Changing a minibinder against the methyltransferase RsmD

The target is the 16S rRNA (guanine(966)-N(2))-methyltransferase RsmD from a Halanaerobiaceae bacterium.

Target sequence: MRIIAGEAKGRKLKSIKVTSTRPTPDRIKESVFNIISPYLPVDKGLDLFAGFGGMGIEALSRGVRFFTFVERDFRNCRIIKENLGLAGFQDRALVRKEDVREFLLQSEEKYDLIFLDPPYREGLVGDTIKLIIEGEILNEDGIIVAEYEKELEPAVPPGTELLTERHYGDTGISVFKKEE

Starting binder sequence: QEIDEEKLSPKEREILDKLYEEFNKKFGGVQYPPNGNDEEVKEWNAVDEYMLKEMREALEKAKQ

The predicted pose of the binder on its target:
């Protein structure tokens, strides 16, 4: 996988083909950033279920000032750290080896942009967004970008408003904001 | 020095996958901060060094 645009455009990022973790394909990553470009730049981003860090690192390259990466698998966390070094963004990131639910329940930070691409399990996208909203983790004008398998498309979570929804093959992308 | 996970045999991969399961249970809440918080960076590096040592030893034993 590679950085598509911005400060580190063209740099190749590491991934492990033999893990259960799959990186977002470059074409889907490009489409997400086309969708969210009207909301950028922002100060603080959060990459939940971060995998190899591809989404958060792309956002850093496009001018988001700081990103927190939450990933429970230490092998993936090592790859995220390596990728931040390859991109030159190590000083603009925090990598947390942690369960996403535990992180969200304990976080005292607010974020402007939140990516979530949880493992494909019914209800996990909705449950995670509920924790974000109830924990006041999302800033007033912030957005949540959810990636999911289209057969597991989430309902619009209470307390949110659906801004955009797109499908790319078997992948769904929904963008939510906090309901006013 | 580093383990090239793409060149592992199926047996070696199974060994590493099991070790990572144990590492993930053992090490929680570890983080890599920006700007050189020396204590947290030292903790991360110590965990990383421990894991690399365990993996190399396990792979070496598997060759015997």
């Amino acid at each position: 996988m590679r950085i598509i645009a911005g400060e580190a455009k063209g740099r190749k990022l590491k991934s492990i083909k033999v893990t259960s973790t799959r990186p977002t394909p470059d074409r889907i990553k490009e489409s997400v950033f086309n969708i969210i470009s009207p909301y950028l730049p922002v100060d603080k981003g959060l990459d939940l279920f971060a995998g190899f860090g591809g989404m958060g690192i792309e956002a850093l390259s496009r001018g988001v000032r700081f990103f927190t990466f939450v990933e429970r698998d230490f092998r993936n966390c090592r790859i995220i750290k390596e990728n931040l070094g390859l991109a030159g963004f190590q000083d603009r990131a925090l990598v947390r080896k942690e369960d996403v639910r535990e992180f969200l329940l304990q976080s005292e930070e607010k974020y402007d942009l939140i990516f979530l691409d949880p493992p494909y399990r019914e209800g996990l996208v909705g449950d995670t967004i509920k924790l974000i909203i109830e924990g006041e983790i999302l800033n007033e004008d912030g957005i949540i970008v959810a990636e999911y398998e289209k057969e597991l498309e989430p309902a619009v979570p209470p307390g949110t408003e659906l801004l955009t929804e797109r499908h790319y093959g078997d992948t769904g992308i929904s963008v939510f904001k906090k309901e006013e | 020095q580093e383990i090239d996970e793409e060149k592992l045999s199926p047996k070696e991969r199974e060994i590493l996958d099991k070790l990572y399961e144990e590492f993930n249970k053992k090490f929680g809440g570890v983080q890599y901060p920006p700007n050189g918080n020396d204590e947290e960076v030292k903790e991360w590096n110590a965990v990383d060094e421990y894991m690399l040592k365990e993996m190399r030893e396990a792979l070496e034993k598997a060759k015997q």

All structures here are predicted, and every verdict on binding is computed from them rather than measured.

The first step, N24W, is disfavored by the calculation. The binder's N24, in the first helix, hydrogen-bonds to target D73, to the backbone of target F74 and, through its own backbone, to target K97. With tryptophan there, the binder cannot be placed reliably. A bulky ring probably cannot replace a small amide in this polar network.

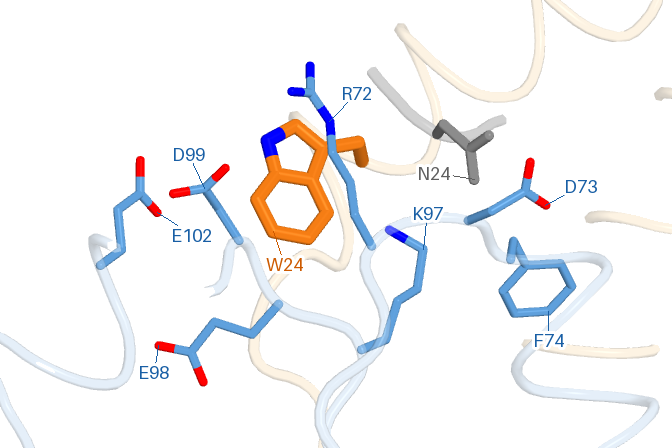
N24W near target D73, F74 and K97, with the old side chain gray, the new one orange and target residues blue. Dashes in these pictures mark polar contacts in a single prediction; some don't hold up in repeat predictions, and the text doesn't count them.

Y32A is expected to give a weaker binder. Y32, on the binder's short strand, pairs its backbone with target V95 and rests its side chain against target K81. The alanine variant has no dependable binding mode. Alanine can make the same backbone bond, so the missing ring is the likely cause.

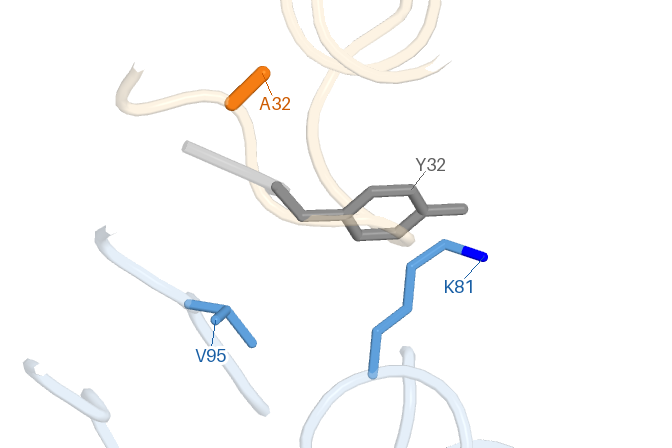
Y32A, laid onto the parent's pose, with target K81 and V95.

N24K is predicted to be harmful. Lysine might seem a good partner for the target's acidic D73, but the model finds no convincing complex. As with tryptophan, the inference is that the site depends on asparagine's short reach and its ability to both donate and accept hydrogen bonds.

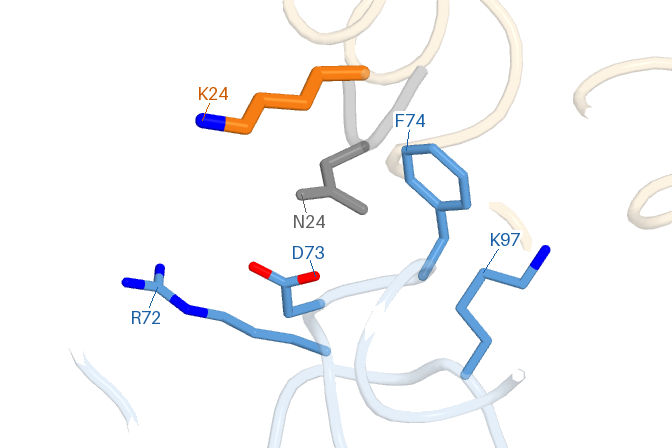
N24K beside target R72, D73, F74 and K97.

E2D leaves predicted binding about the same. Near the binder's N-terminus, the shorter acid gains a salt bridge to target R78 but remains close to the like-charged target E82. A new ion pair on a loose end may be worth little, and the starting design remains the parent sequence.

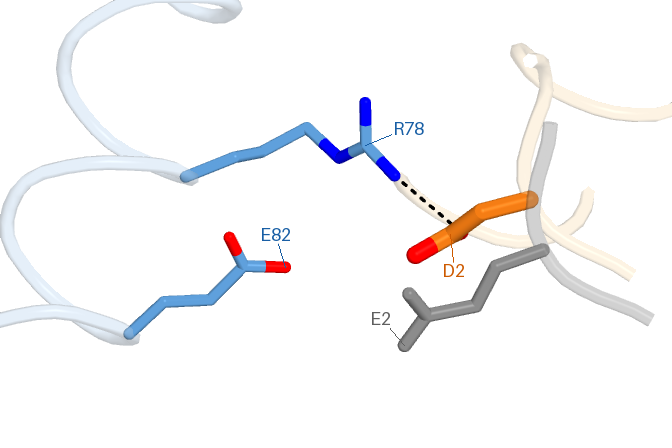
E2D with target R78 and E82.

The calculation disfavors P34K/N35D. In the loop after the binder's strand, P34 nestles against target F66, D91, A93 and L94, while N35 only grazes D91. The variant's placement is uncertain. Either losing proline's compact ring or adding an acid near D91 could be responsible.

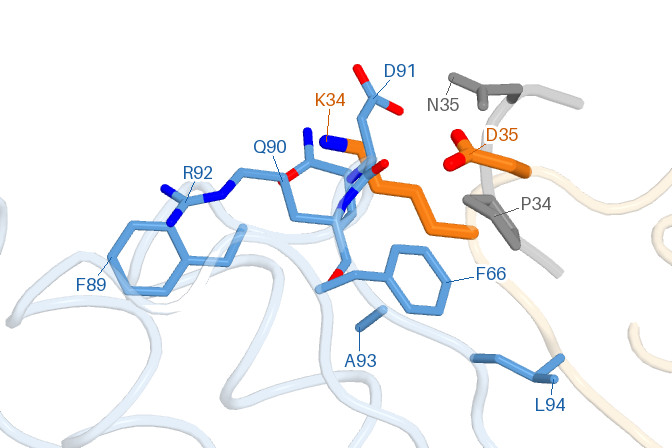
P34K/N35D, laid onto the parent's pose, near target F66, D91, A93 and L94.

N35D alone is also expected to weaken binding, and again no reliable complex emerges. Repulsion from target D91 is a plausible reason, despite the slight original contact. Since this swap does harm by itself, the previous step says little about P34K.

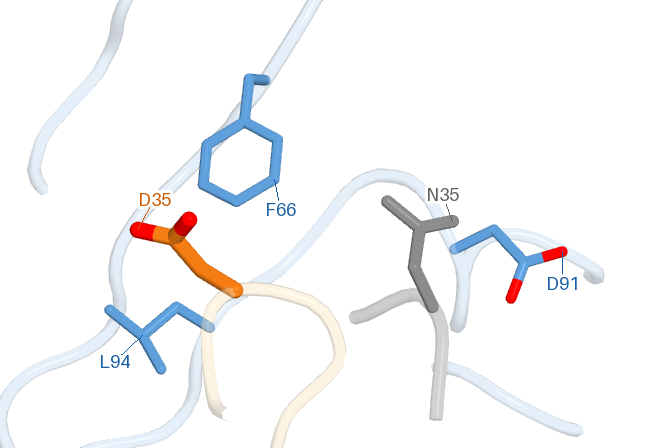
N35D, laid onto the parent's pose, with target F66, D91 and L94.

Next, R13K/Y32L is predicted to be harmful. R13, in the binder's first helix, has no consistent partner on the target, whereas Y32 lies against target K81. The variant does not dock convincingly. Together with Y32A, this suggests a need for tyrosine's broad ring, although R13K may contribute.

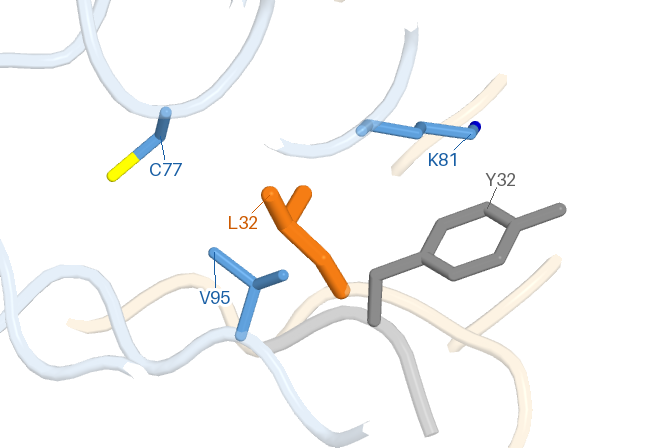
Y32L with target C77, K81 and V95.

P33L is predicted to be harmless, with no clear gain. The binder's loop proline brushes target A93 and L94, and leucine sits more fully against L94. Other contacts shift, with binder P34 leaving target F66 for Q90, so gains and losses may cancel. The swap is not kept.

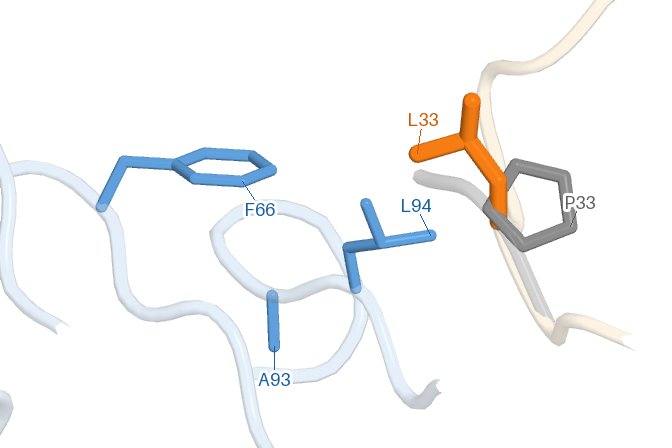
P33L near target F66, A93 and L94.

L16V is favored by the calculation. In the binder's first helix, leucine makes no lasting target contact, and valine only skims target R75. Binder E5 also settles against R75. These small changes do not clearly explain the gain, though the helix may sit a little differently. L16V joins the parent sequence.

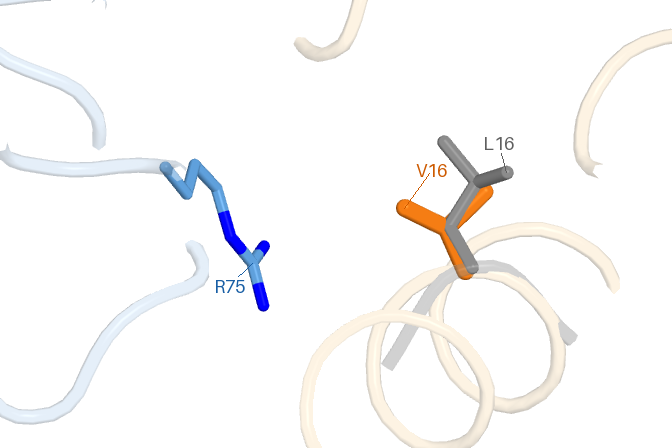
L16V beside target R75.

W44L/M51L is expected to be a weaker binder than this new parent. W44, in the binder's second helix, covers target F74, C77, K81 and V95, and leucine loses its hold on that patch. Farther along the helix, L51 keeps methionine's contact with F74 and adds target R78, while binder Y20, F23 and N24 close in on F74. The uncovered patch is the likelier cause, but the swaps are not separated.

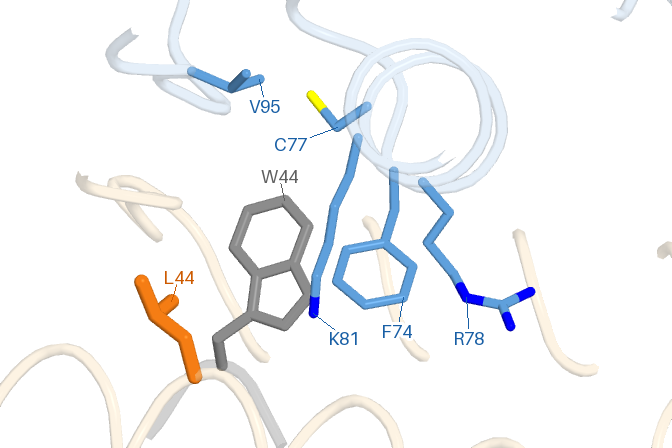
W44L with target F74, C77, R78, K81 and V95.

The calculation strongly disfavors Y20E/L52S. Y20, in the binder's first helix, leans on target R75 and hydrogen-bonds to target R78, which L52 in the second helix just reaches. The variant has no trustworthy placement. Glutamate suits arginine in charge but offers no flat surface to lie against, and serine at 52 may also loosen the binder's own core.

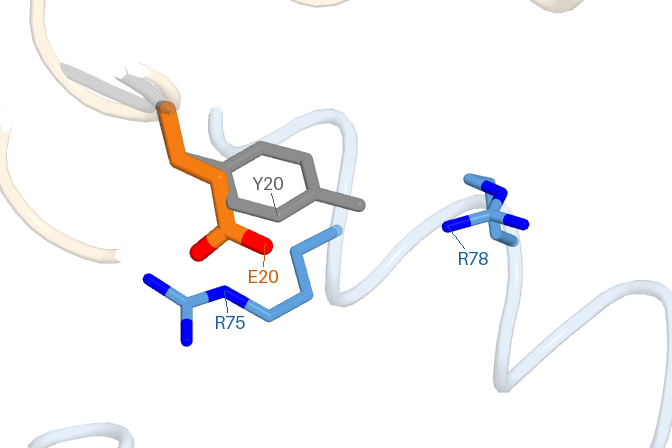
Y20E, laid onto the parent's pose, with target R75 and R78.

W44F is predicted to be harmful. Phenylalanine keeps an aromatic ring at this binder position, yet the complex becomes uncertain. With these neighbors, the smaller ring may not fill the space tryptophan occupies among target F74, C77, K81 and V95.

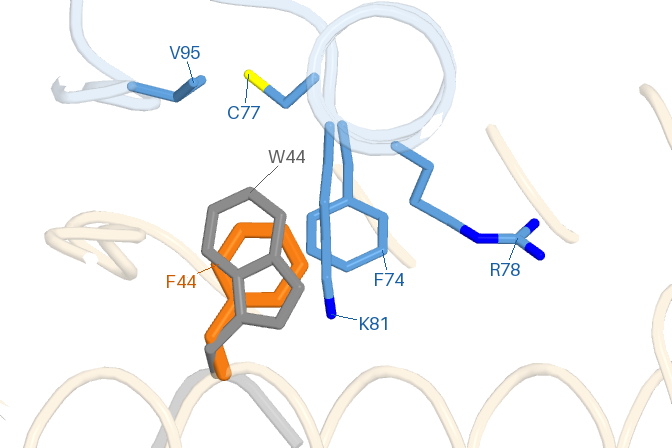
W44F with target F74, C77, R78, K81 and V95.

G29K is expected to give a stronger binder. Just before the binder's strand, glycine offers only a backbone hydrogen bond to target K97. Lysine instead lies along target E98 and forms a salt bridge with it, which apparently outweighs the nearby positive charge of target R96. G29K is carried forward.

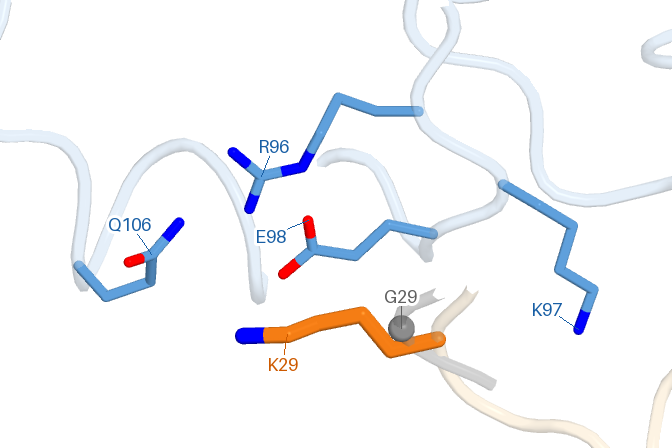
G29K among target R96, K97, E98 and Q106.

D48S is predicted to be very harmful. In the binder's second helix, D48 touches target F74 and forms a salt bridge with target R78. Serine loses the bridge and hardly reaches F74. Binder E2 pairs with R78 instead, without rescuing the result, which suggests that the acid needs to sit here, in the body of the interface.

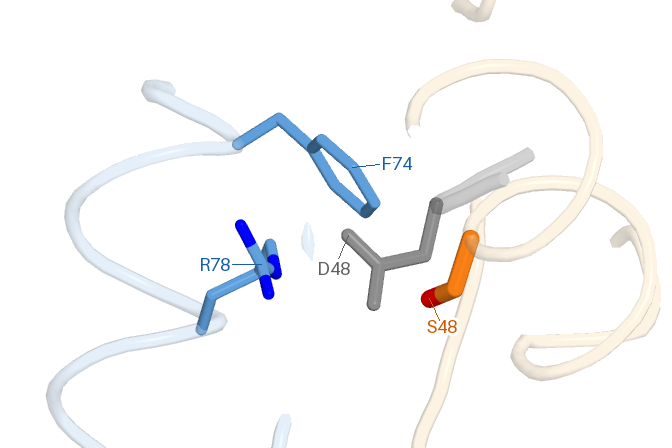
D48S with target F74 and R78.

W44F/D48E is favored by the calculation. Binder E48 keeps the salt bridge to target R78, and its longer side chain lies against both R78 and F74. Binder F44 keeps target F74, C77 and K81, gives up V95 and gains R78. Elsewhere, binder Y20, V30 and P33 pick up contacts while P34 loses some. W44F alone was disfavored in an earlier parent, so the longer acid may complement the smaller ring. However, D48E is never tried alone and K29 is now present, so the credit cannot be assigned. Both swaps enter the parent sequence.

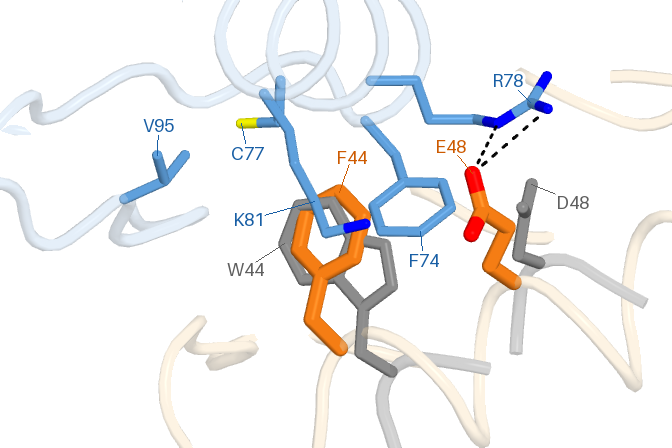
W44F/D48E with target F74, C77, R78, K81 and V95.

G28P is expected to make a much weaker binder. Both residues only skirt target K97 and E98, with proline also nearing D99, so direct contacts explain little. Proline may deny this binder loop a shape that glycine allows. Farther along, binder P33 and V41 lose contact with target L94 and R96, respectively.

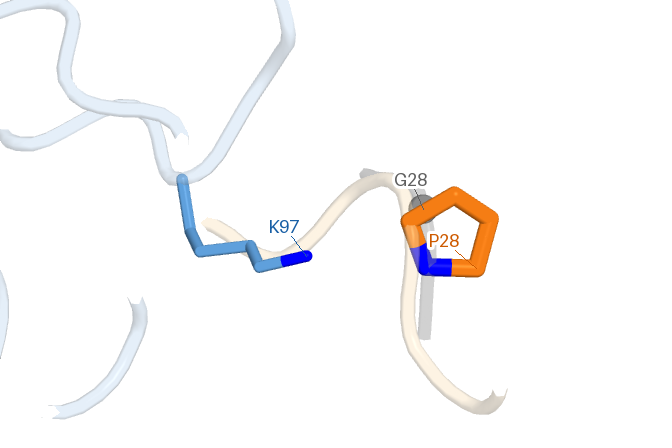
G28P near target K97.

F44L/V47F is strongly disfavored by the calculation. In the parent, binder F44 and V47 both rest on target F74, and F44 also covers C77, R78 and K81. Neither replacement keeps a stable target contact. Leucine again fails to hold the patch, and a larger residue at 47 may crowd the helix away, though their shares are unknown.

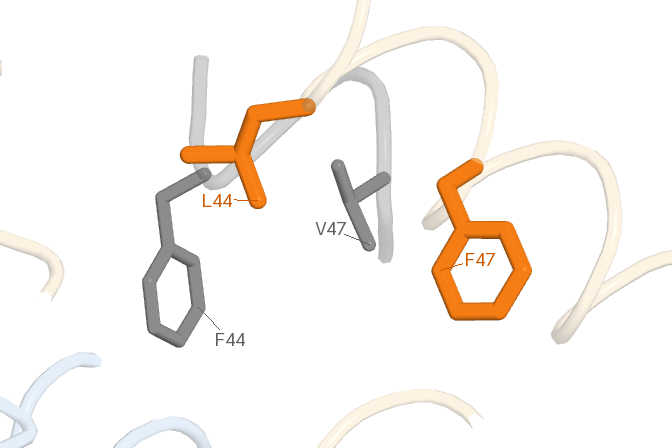
F44L/V47F, with the old binder laid onto the new pose and no target residue close enough to be drawn.

The best design carries L16V/G29K/W44F/D48E. It has a confidently modelled interface and is predicted to bind far better than the starting design.

Final binder sequence: QEIDEEKLSPKEREIVDKLYEEFNKKFGKVQYPPNGNDEEVKEFNAVEEYMLKEMREALEKAKQ

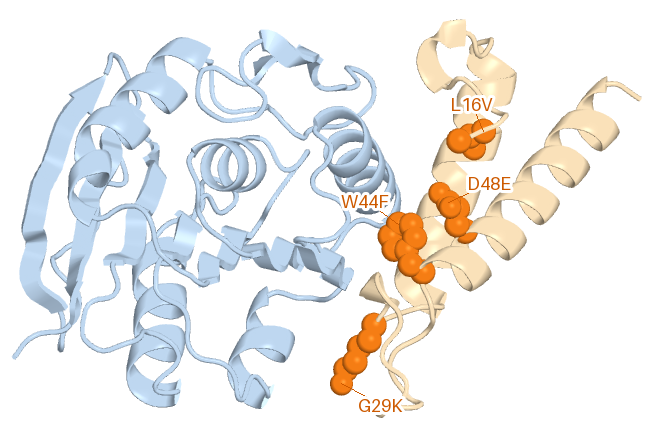
The final complex, with the target pale blue, the binder pale orange and the changed side chains as orange spheres.

On the target helix bearing F74, R75, R78 and K81, the predictions favor a binder that combines rings with well-placed acids. That means tyrosines at binder positions 20 and 32, an aromatic at 44 and an acid at 48 facing target R78, with phenylalanine at 44 favored only in the design that also has glutamate at 48. Binder V47 and M51 help cover target F74, while E5 and D17 pair with target R75. Along the target's strand, the favored design pairs binder V30 and Y32 with target K97 and V95 through the backbone, keeps asparagine at 24 and places lysine at 29, beside target E98 and Q106. Valine at 16 is also favored, for unclear reasons.

The predictions argue against long or bulky residues at binder position 24, proline at 28, alanine at 32, an acid at 35 and loss of the charge at 48. Less certainly, because these swaps came only in pairs, they also argue against leucine at 32 or 44, glutamate at 20 and phenylalanine at 47.